The target was a bacterial Activator of Hsp90 ATPase 1 family protein.

Target sequence: MTRETTSFVYVTYIRSTPQKVFEAIIKPEIAKRYWGHENVSEWTPGSKWEHIRANDERTVELVGKVVEISPPTRLVITWANASQADDPSKTSRVTFAIEEYDTMVRLTVSHDELEAGSGMAKGVSQGWPAVLSSLKSFLETGSGIDIFAKPKSA

Starting minibinder: SREERRRRFMERLDRRIARIIEQARRGLSLEEIIANFDVEELLEEAEEADVEVEDVVDYFAEWAQGNFYIELFREVAREALASQ

Structure prediction before any mutation:
Amino acid sequence: MTRETTSFVYVTYIRSTPQKVFEAIIKPEIAKRYWGHENVSEWTPGSKWEHIRANDERTVELVGKVVEISPPTRLVITWANASQADDPSKTSRVTFAIEEYDTMVRLTVSHDELEAGSGMAKGVSQGWPAVLSSLKSFLETGSGIDIFAKPKSA
Amino acid sequence: SREERRRRFMERLDRRIARIIEQARRGLSLEEIIANFDVEELLEEAEEADVEVEDVVDYFAEWAQGNFYIELFREVAREALASQ
Repeated sequence: MTRETTSFVYVTYIRSTPQKVFEAIIKPEIAKRYWGHENVSEWTPGSKWEHIRANDERTVELVGKVVEISPPTRLVITWANASQADDPSKTSRVTFAIEEYDTMVRLTVSHDELEAGSGMAKGVSQGWPAVLSSLKSFLETGSGIDIFAKPKSA
Repeated sequence: SREERRRRFMERLDRRIARIIEQARRGLSLEEIIANFDVEELLEEAEEADVEVEDVVDYFAEWAQGNFYIELFREVAREALASQ
């Protein structure tokens, strides 16, 4: 039985270079500064990647594989909740496309093969705008944006 | 219909999630947010809508992967599983 899928696409323009945008996605020490997570991989086709929360426990939250990598213009990965890694119906695909655009970069994030109506589809439609706004702010000003709601410390 | 009952339940679930976010932005503690989240009522609503508990838990966990309050939603998911 064929499962219904959906896609999400977000485009943003960043006053930066393709190399700097690409590095901000793949280098854990940079990603944690605007995303609060590290993207850890050998970054070769077929290699595993992990999305690790930058906390003391280093919780692995997402997993996938590198499908394609062409620095500094393109990265394609698969994407699944770590607890659902063995379920193909819960695995989606993310493409980062990075293009020079005049004196800027046009970054397109395409998230495909999302299960329609799923929590992942809902979550990424809210999460991509937030994270990519933080990335843009980080690259242009040196600081990300605190757009993630944080409960008060007990 | 069955499909419509599930859709209405999911809409209510989305509103519960939005309320969690709003409470966090207003400065409530994690403990207060968890206390305000009525897991038992949610599970009763899921049963009435013929929605499996595992599907509710999966929805929460998947939604959390958008980098919203991951720690908060993991704790809520754990409580839902513990209620099984």

All structures, and all verdicts on whether binding rose, fell or held, came from computation rather than measurement.

## Step 1: Positions 68 and 71

For the binder substitutions F68W and E71F, the computed verdict was a large loss. Phe68 had only grazed target Gly127 and Phe148, and Glu71 target Arg53. With both enlarged, the binder could not be placed reliably, which those faint contacts did not explain. The starting sequence remained the working design.

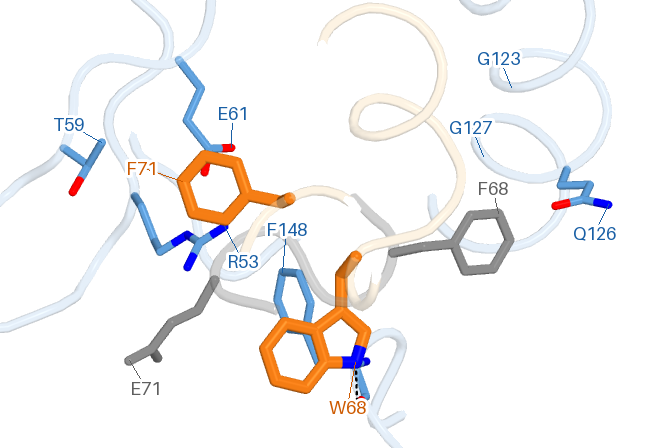
F68W and E71F near target Arg53, Gly127 and Phe148, with old side chains gray, new ones orange and target residues blue. Dashes in these pictures mark polar contacts in a single prediction; the text counts only contacts that most of the models share.

## Step 2: Positions 29 and 67

S29E with N67S gave a better predicted binder. Glu29 lay against target Lys152 and Ala154, where serine had made only glancing contact. Position 67 left target Phe148 and formed a backbone hydrogen bond with target Gly123, an approach perhaps eased by the smaller serine. Their contributions could not be separated, and both entered the working design.

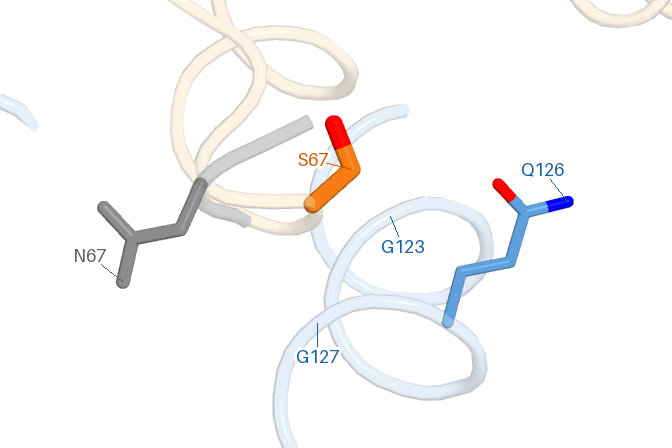
N67S near target Gly123, Gln126 and Gly127, with the old binder laid onto the new pose.

## Step 3: Position 62

In silico, the E62I variant's affinity fell far below that of the working design. Glu62 had formed a salt bridge with target Lys90 and hydrogen bonds to target Gln84 and the Gly119 backbone. Isoleucine can offer neither charge nor side-chain hydrogen bonds, which probably explains why no dependable pose emerged. Glu62 stayed.

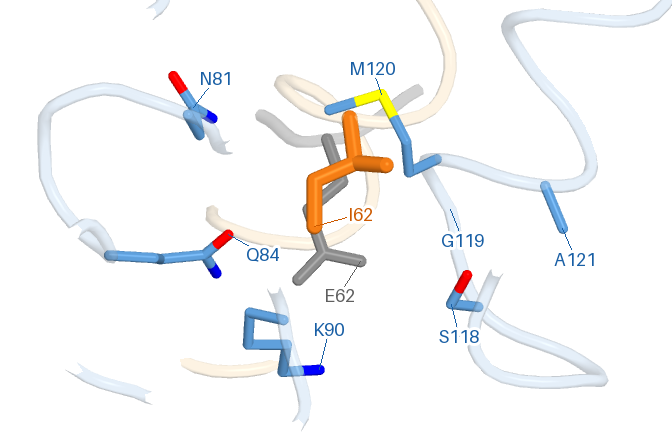
E62I on the earlier pose, near target Gln84, Lys90 and Gly119.

## Step 4: Positions 25, 63 and 67

Placed in the working design, R25W, W63G and S67L shifted modelled binding sharply for the worse. Arg25 had merely brushed target Ala149, but Trp63 had covered target Gly119, Lys122 and Gly123, and Ser67 had nestled against Gly123. Losing the indole or crowding the target helix with leucine could each have left the pose uncertain. None was kept.

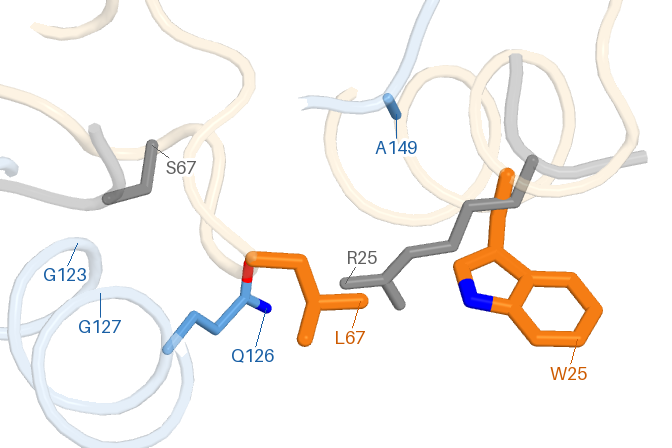
R25W and S67L on the earlier pose, near target Gly123 and Ala149.

## Step 5: Positions 66 and 68

The prediction for G66P with F68M was a large loss. Gly66 had skimmed the target helix, while Phe68 by now sat among target Trp35, Trp79, Gly127, Val131 and Phe148. No convincing complex formed. Proline may have distorted binder helix 4, though its effect was not isolated, and both were discarded.

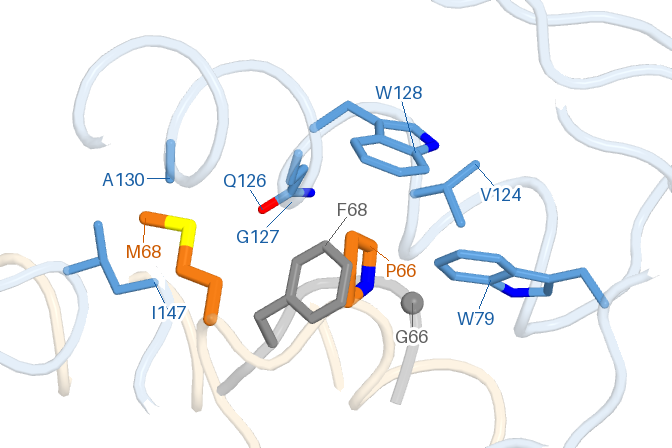
G66P and F68M near target Trp79, Val124 and Gly127.

## Step 6: Positions 14 and 71

D14E with E71A made a much worse predicted binder, with no settled pose. Asp14 had formed a salt bridge with target Lys122, and Glu71 another with target Arg53. Alanine removed one charge and the longer glutamate may have misplaced the other. Both original residues stayed.

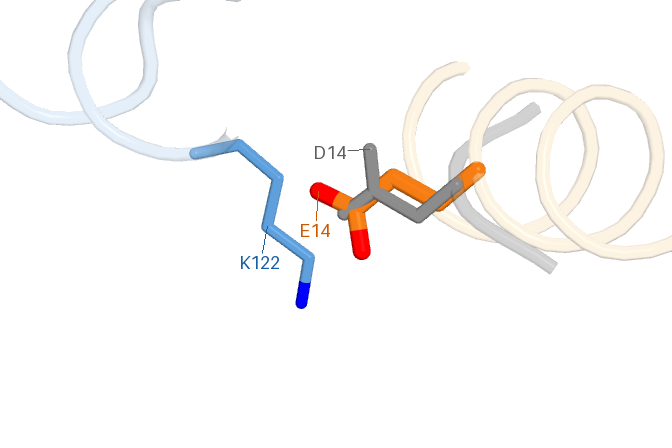
D14E beside target Lys122.

## Step 7: Positions 67 and 69

With S67G and Y69P, computed affinity declined steeply. Ser67 had bonded to target Gly123, and Tyr69 had rested on target Phe148 and Ala149. Flexible glycine and rigid proline might together have disturbed the turn between binder helices 4 and 5. The variant lacked a trustworthy pose and was dropped.

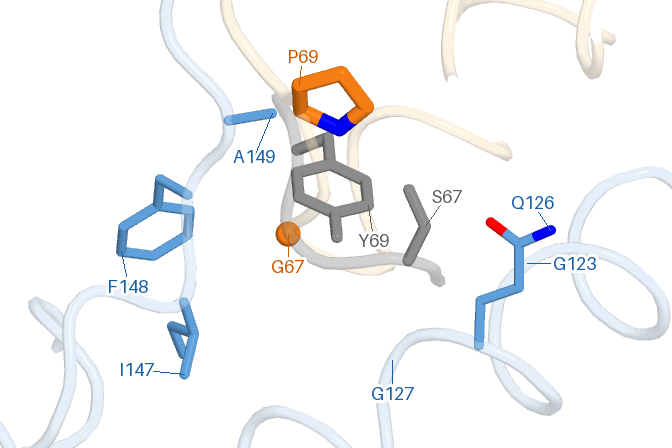
S67G and Y69P on the earlier pose, near target Gly123, Phe148 and Ala149.

## Step 8: Positions 14, 71 and 72

Introducing D14Q, E71A and L72K moved predicted binding strongly in the unfavorable direction. The acids that had paired with target Lys122 and Arg53 were neutralized, and a charge replaced the leucine lying against target Pro151. Any of these could have left the binder without a clear placement. None was retained.

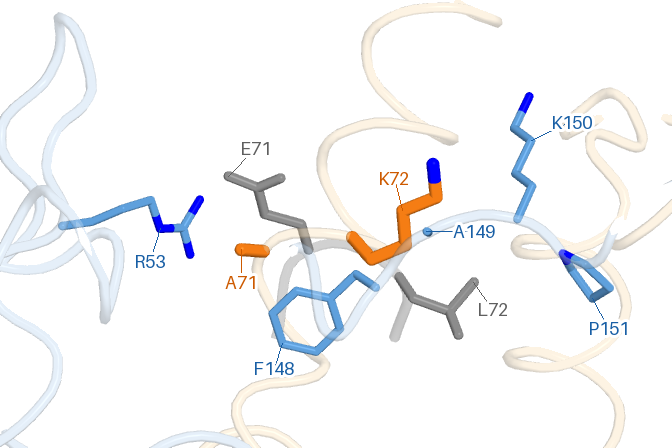
E71A and L72K near target Arg53 and Pro151.

## Step 9: Positions 29, 69 and 74

The computed call for E29N, Y69R and R74N was a large loss. Glu29 and Tyr69 had held the target's C-terminal tail, and Arg74 had paired with target Glu61, despite lying near target Arg53. Altering charge at all three sites may have spoiled the electrostatic match. The pose became unreliable, and the working design stood.

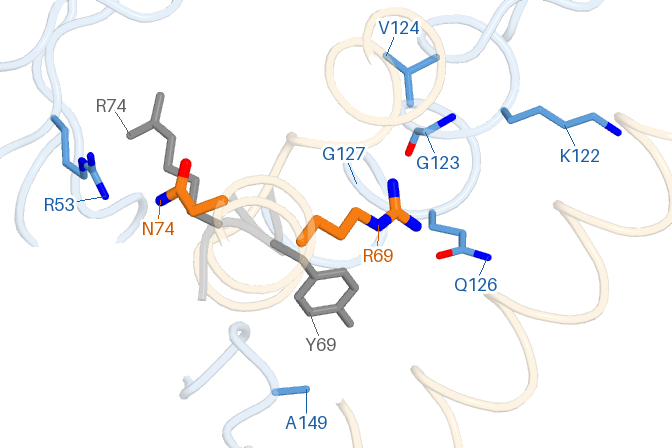
Y69R and R74N on the earlier pose, near target Arg53 and Ala149.

## Step 10: Positions 29, 62 and 71

E29D, E62R and E71Y yielded a far weaker predicted binder that could not be docked with confidence. Glu29 had touched target Lys152, while Glu62 and Glu71 had paired with target Lys90 and Arg53. Charge reversal beside Lys90 was a plausible cause, consistent with step 3 but not isolated. All were set aside.

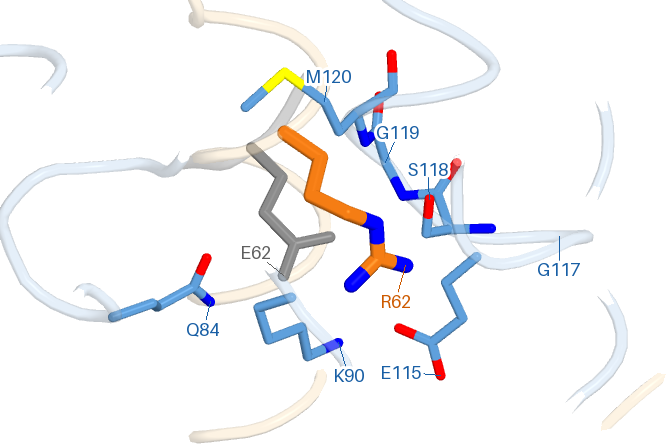
E62R on the earlier pose, near target Gln84, Lys90 and Glu115.

## Step 11: Position 59

In silico, Y59H improved affinity over the working design. Histidine preserved tyrosine's contact with target Ser118 and Gly119 and added a hydrogen bond to the Gly119 backbone, suggesting that a compact polar ring suited the start of this helix. Binder Gln65 also gained a hydrogen bond to target Glu61 while leaving target Leu62 and Met120. His59 was carried forward.

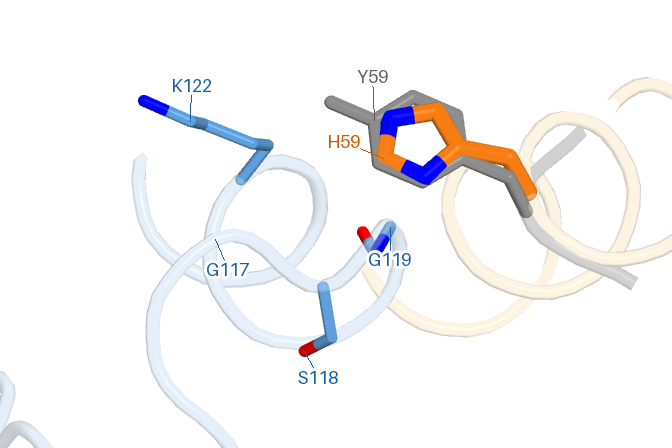
Y59H beside target Ser118 and Gly119.

## Step 12: Position 68

F68G shifted modelled binding favorably. Glycine gave up the hydrophobic pocket around target Trp35, Trp79 and Val131 and only grazed Phe148, while binder Glu31 gained contacts with target Ser153 and Ala154. The lost packing did not explain a gain; possibly glycine relieved strain in the binder loop. Gly68 was adopted.

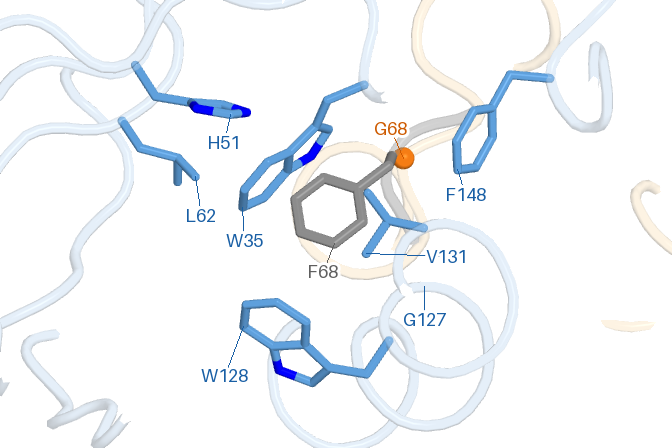
F68G near target Trp35, Val131 and Phe148.

## Step 13: Position 72

For L72V, the prediction was a large loss. Leu72 had leaned on target Pro151, and the variant had no credible pose. Valine is also hydrophobic, but it is shorter and less suited to helices, so it may have failed to reach the proline ring or unsettled binder helix 5. Leu72 stayed.

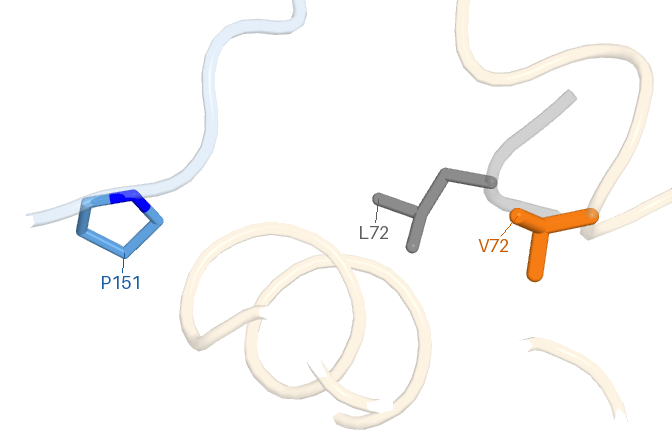
L72V beside target Pro151.

## Step 14: Position 69

Y69Q produced a better predicted binder. Tyrosine had hydrogen-bonded to the backbone of target Ile147, whereas glutamine bonded to that of both Ile147 and Ala149 and still touched Phe148. An amide, able to donate and accept, probably suited this exposed backbone. Binder Ala24 gained contact with target Ala149 and Pro151, although some contacts nearer the tail's tip lapsed. Gln69 was kept.

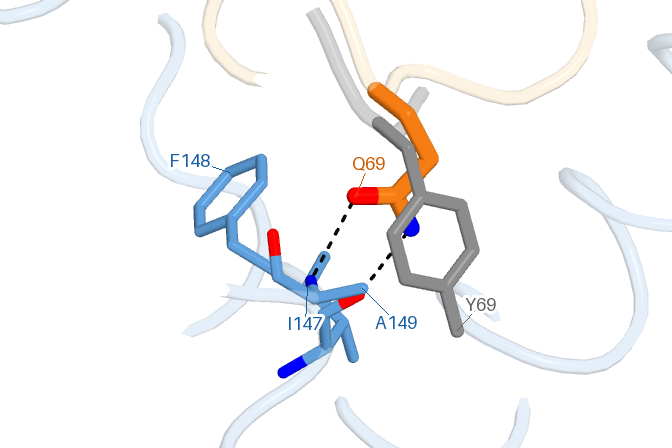
Y69Q beside target Ile147, Phe148 and Ala149.

## Step 15: Positions 25 and 44

The computed affinity of the R25F and E44R variant dropped far below that of the working design. Arg25 had lain against target Ala149; Phe25 instead met target Gln126, Gly127, Ala130 and Phe148 in a different binding pose. Position 44 had no steady target contact in either form. The ring may have encouraged a poorer arrangement, but it was not tested alone, and neither substitution was kept.

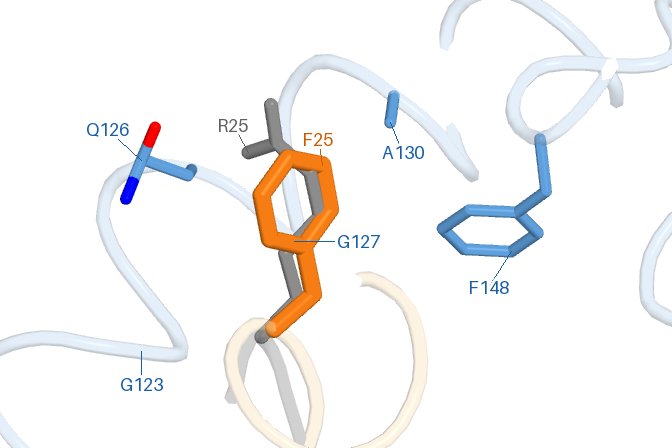
R25F near target Gln126, Ala130 and Phe148, with the old binder laid onto the new pose.

## Step 16: Positions 18, 70 and 83

Together, A18L, I70G and S83A changed predicted binding for the better. Leu18 reached target Gln126, which alanine had hardly met. Gly70 surrendered most of isoleucine's contact with target Arg53 and Glu61, perhaps making room for the new hydrogen bond from the binder's Gly68 backbone to Arg53. Position 83 stayed clear of the interface. All were carried forward, with the credit undivided.

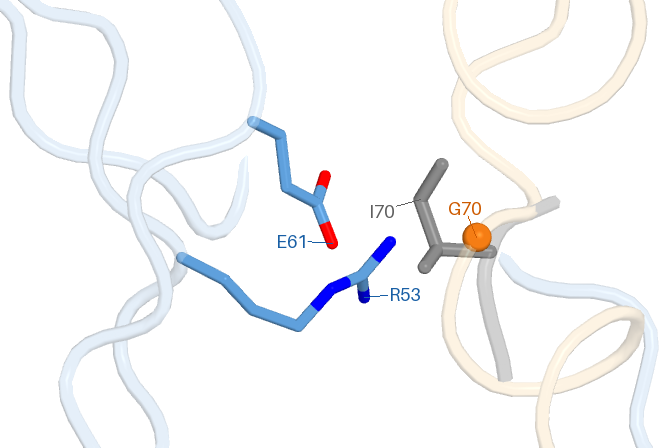
I70G beside target Arg53 and Glu61.

## Step 17: Position 28

For L28F, the computed verdict was essentially no change. Both residues formed the same backbone hydrogen bond with target Lys152, so the side chain probably mattered little. Binder Arg25 gained hydrogen bonds to the target backbone, and binder Glu62 lost its bond to target Met120. Leu28 was retained.

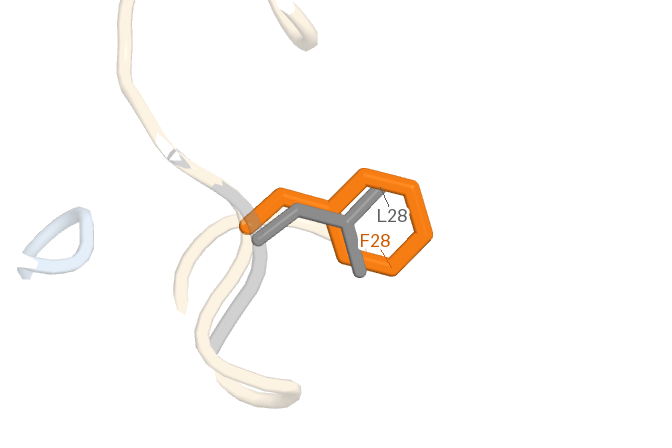
L28F, with no target residue close enough to be drawn.

## What the predictions favored

The best design came from step 16 and carried A18L, S29E, Y59H, N67S, F68G, Y69Q, I70G and S83A. Its modelled interface was confident, and its predicted binding far exceeded that of the start.

Final sequence: SREERRRRFMERLDRRILRIIEQARRGLELEEIIANFDVEELLEEAEEADVEVEDVVDHFAEWAQGSGQGELFREVAREALAAQ

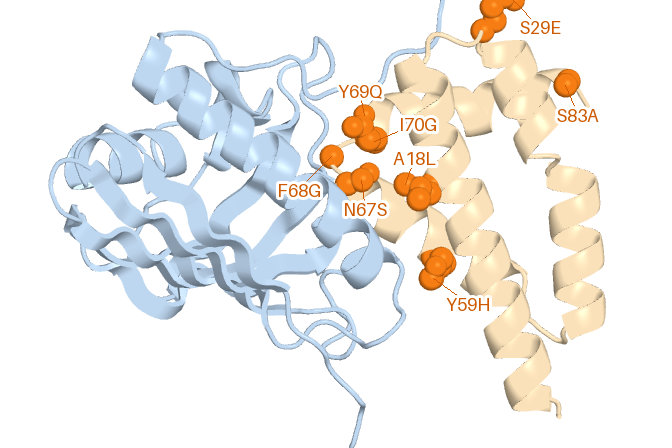
The final complex, with the target pale blue, the binder pale orange and side chains that differ from the start as orange spheres.

Against the target's Gly119 to Gln126 helix, the predictions favored a compact polar ring at binder position 59, with Trp63, a small Ser67 and Leu18 completing the surface. Along the target's tail, they favored an amide at 69 and a full-length leucine at 72, with binder Ala24 and Leu30 also meeting target Pro151. Glycine was preferred to phenylalanine at 68.

Charge pairing framed these contacts. The clearest case was binder Glu62 with target Lys90 and Gln84. Binder Asp14, Glu71 and Arg74 paired with target Lys122, Arg53 and Glu61, respectively, although they were only ever changed in combination.

The predictions argued most directly against isoleucine at 62 and valine at 72. With less certainty, they also disfavored removing the other salt bridges or Trp63, placing an aromatic ring at 25, and putting proline near the turn between binder helices 4 and 5.